Our target is a PTS sugar transporter subunit IIA from Bacillota: MTISKVISEDCIILNLKVHSKEEVIKKLSERLIKKGAVVDKDRFIQDIYKRENMGPTFAGDYLAMPHGHSHCVVNPAIAIARTTDEISWDNNKNLVRLIILLAIPKDLKREIDIEILKNVTASLGNIRLIKDLLHASTKEEILKHIYSTAK

Our starting binder is a helical minibinder of 63 residues: MNAFDRYLKGLVDSVRENDPDAELHRLAGELARASRAGDVERSVRLVLAIEDAYERALARRAA

A model of the two together, with the target as the first chain:
């Protein structure tokens, strides 16, 4: 399962005008609900904050990777936001403009969870991809960059 | 240092800096070693194990 198979244009928000981490998480979660990948928005957001409370999901270079590892996830999915302004992501003064929210189902066998994280990890290890996502001007460019690195 | 390496470092540091459960400390040490070795699969499994251990630690404190 690759990142290209879990992202759709409807879950990409370019030029998101928000002022906080909470607003970003809410907007991205709403897109995952609308796509049908996640049920029960409030419970899903609670699971995201459970992970945020363990430690920052800041990944450097204006990137944050929050995730909900949750029974509320029906299908694995990714939502991406690019914000117009820098957002403070944590108490370490880390600023972000690219947020990749992962919806990860709780799998009894642990196979789907691991597969999703491995594939996202491979993409996050691609420094060129992250730069391209930060500078993309359209949703189509974002998708093109993701597809060109997905093999 | 790529984005995944930075993410792992942040998680490891946070576990170590907070007065956490002994299991969390052990797993964070294993994650730091797996990250330095470039062992992506082991790192992913350890992140999930840390999430589970954190939930267990919270449940014990709430009991």

Let's look at the site. One side offers the target's I114, L117, K118 and T121, which meet binder helices 1 and 3. Elsewhere, a target loop carrying A59, G60 and D61 faces helix 1, the strand histidines H67 and H69 face helix 3, and a target helix presents K50, R51 and M54. All the structures and binding changes here are computed predictions, not observations. We compare each mutant with the best design so far, which I'll call the parent.

We begin with F4Y, in helix 1. This mutant looks like neither a better nor a worse predicted binder than the parent. Either ring rests on the target's T121, and the hydroxyl finds no new partner, so F4 stays.

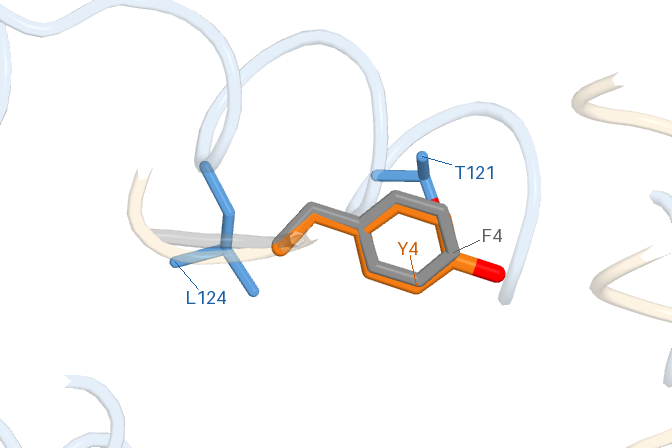
F4Y beside target T121 and L124, with the old side chain gray, the new one orange and target residues blue. Each close-up shows one of several predicted models, with close polar atoms joined by dashes; some don't hold up in repeat predictions, and the text doesn't count them.

Relative to the parent, V44E in helix 3 is predicted to make a poorer binder. The valine sits against the target's I114, L117 and K118. The mutant cannot be placed reliably, so we can only infer that a charge is unwelcome on this largely greasy patch.

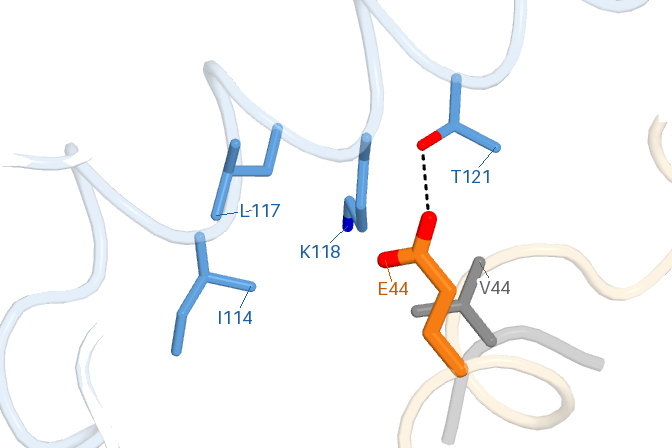
V44E with target I114, L117, K118 and T121.

Under S14E and L48Q together, predicted binding is far worse. In the parent, S14 in helix 1 hydrogen-bonds to the backbone of target M54, while L48 in helix 3 lies against target R110, I114 and L117. The mutant's position is uncertain, and either replacement could be responsible.

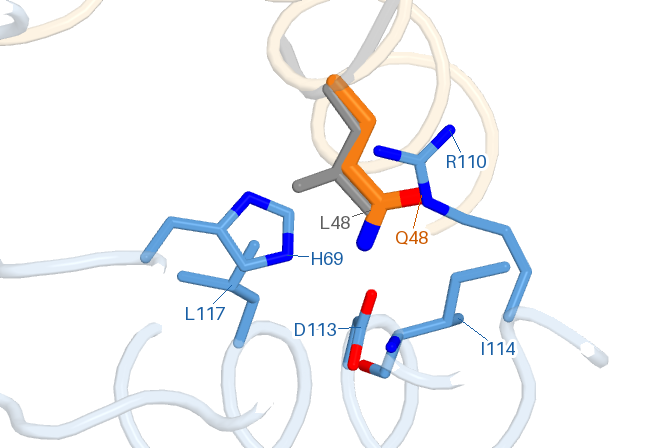
L48Q, with the mutant laid onto the parent's pose, near target H69, R110, I114 and L117.

With Y7F, in helix 1, we get a predicted hit comparable to the parent. The hydrogen bond to target R51 goes, but the ring still meets target T57, M65 and H67. Among other shifts, binder E51 gains a salt bridge to R51. The hydroxyl seems dispensable, though with nothing gained overall, Y7 stays.

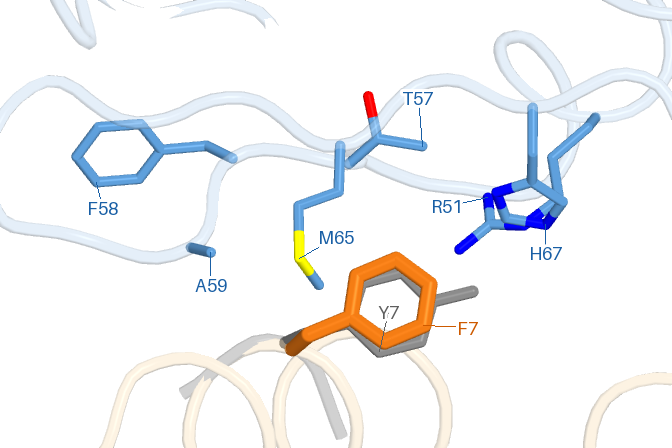
Y7F among target R51, T57, M65 and H67.

Now pair F4Y with R6N, also in helix 1. Modelled engagement of the target persists essentially unchanged. Binder position 6 trades its salt bridge with target D61 for a hydrogen bond to the backbone of target A59, while position 4 stays on T121. That may be an even exchange, and we keep the parent.

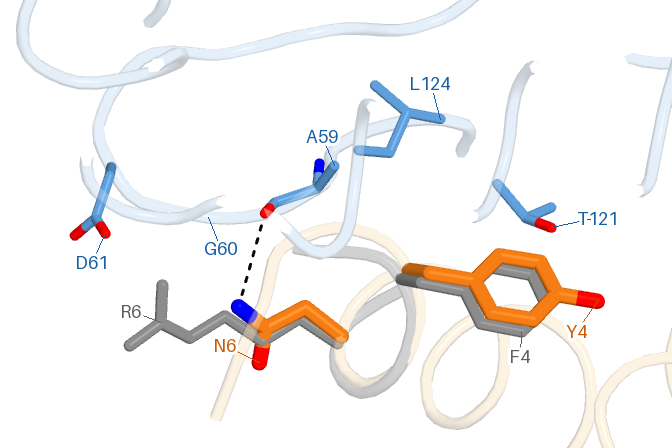
R6N and F4Y with target A59, D61 and T121.

The E55D mutant, in helix 3, looks no better and no worse than the parent in the prediction. The glutamate leans on target K50, whereas the shorter aspartate forms salt bridges with target K50 and K106. Such pairs compete with water, which may be why they bring no benefit.

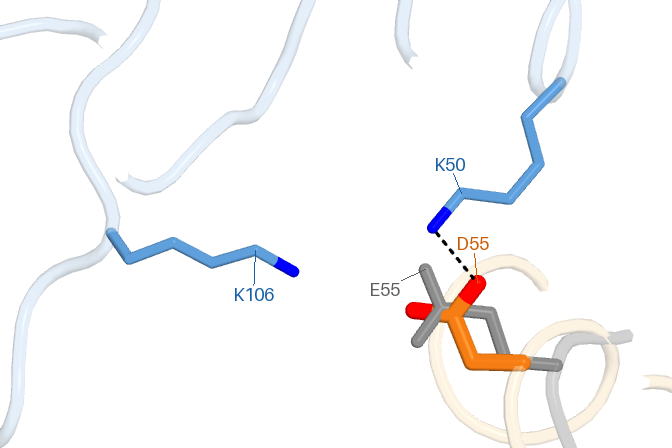
E55D with target K50 and K106.

Relative to the parent, R6Y in helix 1 plus I50M in helix 3 makes a better predicted binder. Y6 gives up the salt bridge to target D61 and lies along A59 and G60, where a ring can cover flat backbone. Binder M50 settles against target M54, which the isoleucine only grazed, and binder Y54 and L58 gain contact with target K50. This mutant alone cannot divide the credit, and both replacements go into the new parent.

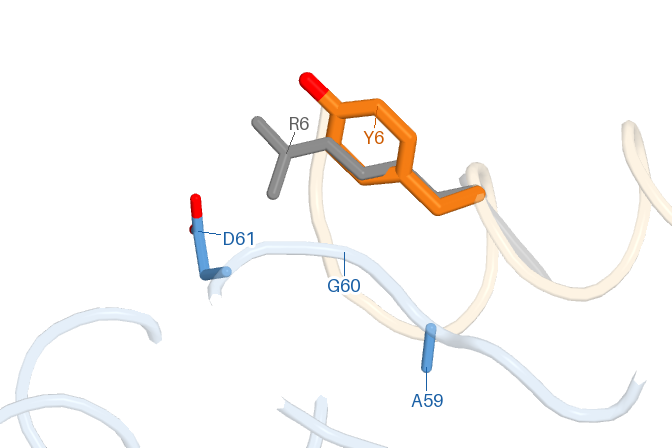
R6Y beside target A59, G60 and D61.

Under Y54L, in helix 3, computed binding is worse. The binder's tyrosine spans the target's K50, N53 and M54, but leucine reaches only the methionine. Being hydrophobic is apparently not enough here.

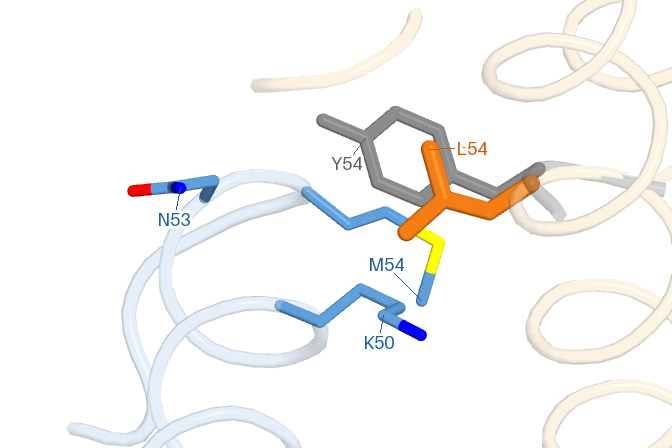
Y54L with target K50, N53 and M54.

The binder with Y54H is predicted to be a hit on a par with the parent. Histidine loses target K50, yet keeps target N53 and M54 and hydrogen-bonds to N53. That suggests a flat ring reaching N53 is what counts. We carry on with Y54.

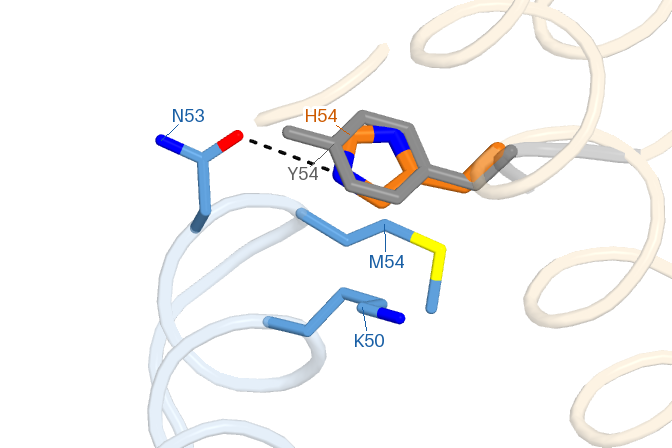
Y54H with target K50, N53 and M54.

Take A3L in helix 1 together with E41N in helix 3, and predicted engagement wanes. L3 touches more of the target's A59 to D61 loop than alanine does, and reaches I127 and I130. But N41 has no lasting partner, where E41 had a salt bridge to target K118, and binder D52 loses its bridge to target R110. Those losses may explain the result, though we cannot clear the leucine.

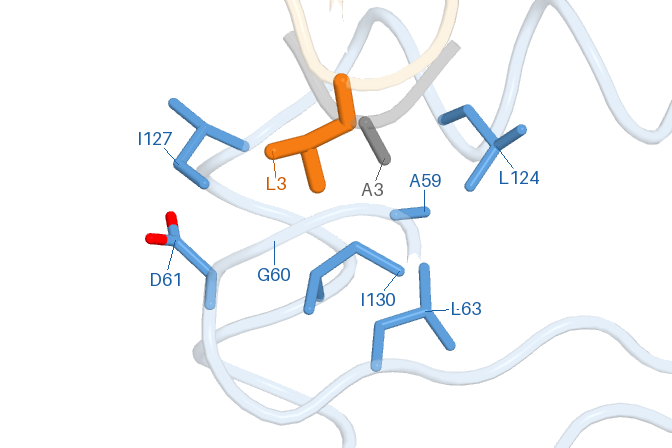
A3L among target A59, G60, D61, I127 and I130.

The R45V mutant, in helix 3, looks about equal to the parent in predicted binding. Both side chains touch target I114, so the arginine's charge probably adds little. The parent stands.

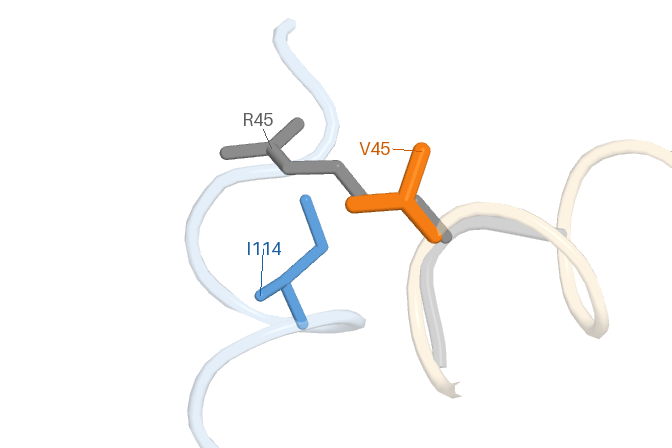
R45V beside target I114.

Relative to the parent, Y54M is expected to make a poorer binder. Like leucine, the new methionine touches only the target's M54, and binder L58 comes away from target K50. Again, a side chain without a ring seems to cover too little of this helix.

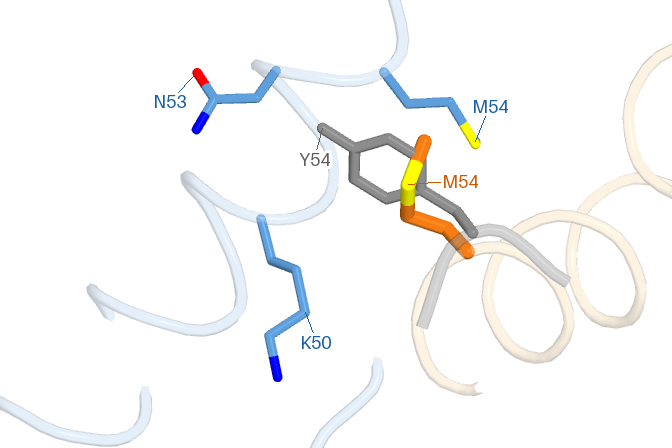
Y54M with target K50, N53 and M54.

Under Y7A, modelled binding is worse. Alanine keeps target A59 but gives up R51, T57, M65 and H67. Since phenylalanine was tolerated here, the likely cost is the missing ring rather than the missing hydroxyl.

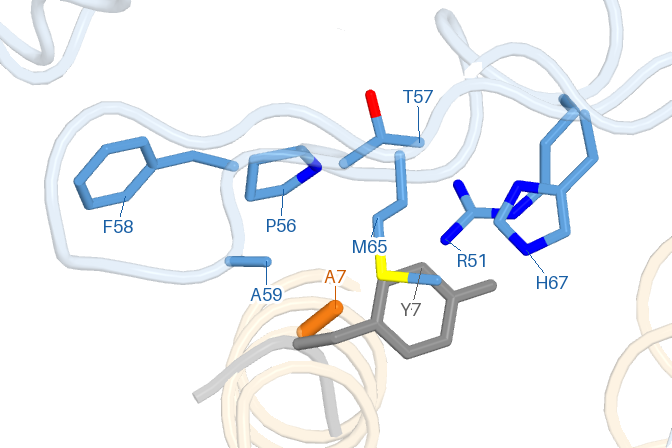
Y7A among target R51, T57, A59, M65 and H67.

With A3N, we have a stronger predicted hit than the parent. Alanine simply touches target A59 and L124. Asparagine hydrogen-bonds to the backbone of target A59 and G60 and to D61, and also meets target L63 and I130. An amide can both donate and accept hydrogen bonds, which plausibly suits the loop's exposed polar groups. This mutant becomes the parent.

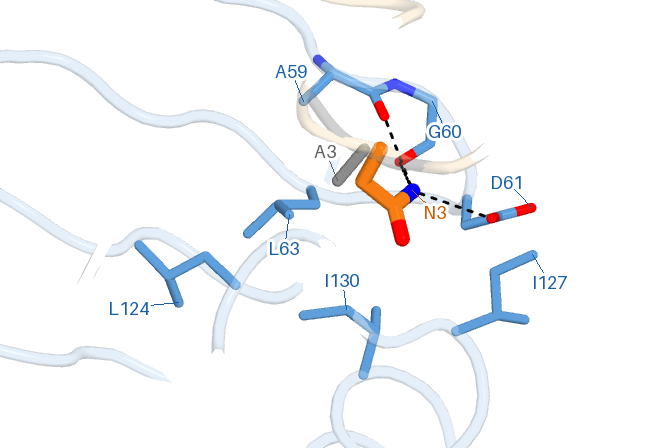
A3N among target A59, G60, D61, L63 and I130.

Combine F4S with V44Y, and computed engagement wanes sharply. Serine hardly reaches target T121, where the phenylalanine rested. Y44 meets the same target residues as valine does in this parent, L117 and T121, while binder Y7 loses packing against target R51 and H67. A gap at position 4, crowding at 44, or both could be the cause.

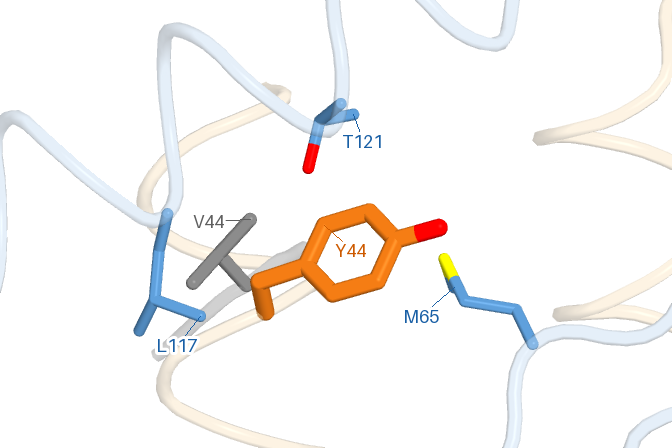
V44Y with target M65, L117 and T121.

The mutant carrying Y7E and E51D looks like a far worse predicted binder than the parent. In the parent, Y7 lies across target T57, M65 and H67, while E51 in helix 3 pairs with target R51 and hydrogen-bonds to H67 and H69. We have no trustworthy arrangement for the mutant, so its contacts cannot tell us which replacement does the harm.

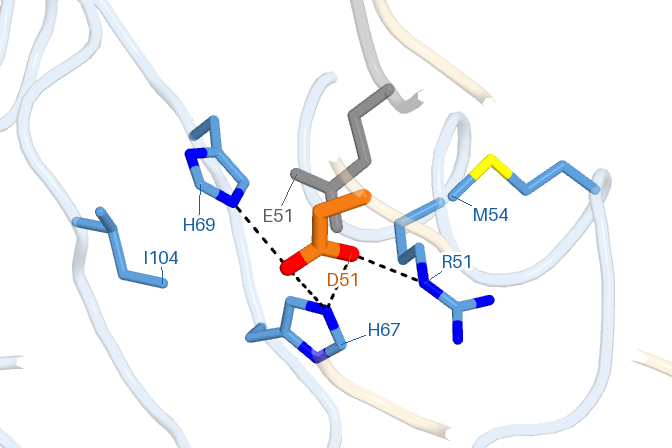
E51D with target R51, H67, H69 and I104.

Relative to the parent, Y6R makes a poorer binder in the prediction. Arginine restores the salt bridge to target D61 but loses the ring's contact with target F58 and G60. Because binder M50 is still present, this isolates a contribution from Y6: covering the loop appears to be worth more than pairing with its charge.

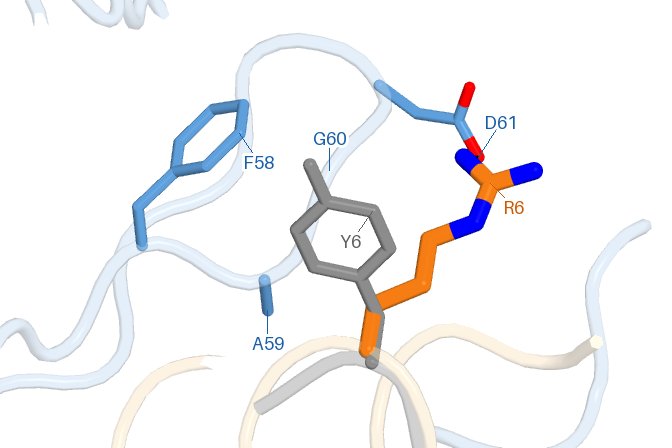
Y6R beside target F58, A59, G60 and D61.

Under E51D alone, predicted binding is better, and we keep the replacement. Aspartate gives up the salt bridge to target R51, but retains the hydrogen bonds to H67 and H69 and now nestles against both rings. Binder L11 also gains contact with target R51. The shorter acid seems to fit the histidines more snugly, which points to Y7E as the likely problem in the earlier pair.

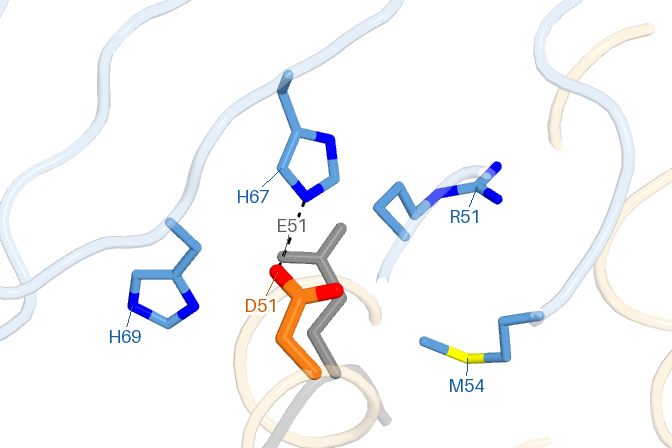
E51D with target R51, M54, H67 and H69.

So the best design carries A3N, R6Y, I50M and E51D, and is predicted to bind far better than the start, in a confidently modelled complex. Here is its sequence: MNNFDYYLKGLVDSVRENDPDAELHRLAGELARASRAGDVERSVRLVLAMDDAYERALARRAA

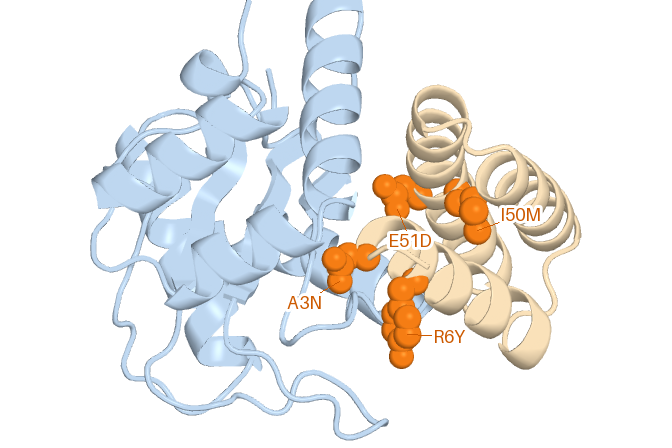
The whole final complex, with the target pale blue, the binder pale orange and side chains that differ from the start as orange spheres.

What does this target want from a binder? On helix 1, the predictions favor an asparagine at position 3 to hydrogen-bond with the target's A59 to D61 loop, a tyrosine at 6 to cover that loop, and an aromatic ring at 7 against target T57 and M65. On helix 3, they favor a short acid at 51 for the target's histidines, and a ring, tyrosine or histidine, at 54. Methionine at 50 fits against target M54, though it is never tested alone.

The predictions also favor keeping a small hydrophobic residue at binder position 44. Keeping the binder's F4, S14, E41 and L48 is prudent, although the losses there come only from paired replacements. Avoid an acid at 44, and avoid removing the rings at 7 and 54. And don't assume that a salt bridge is a gain: at positions 6 and 51, the predictions prefer a close fit to a charge pair.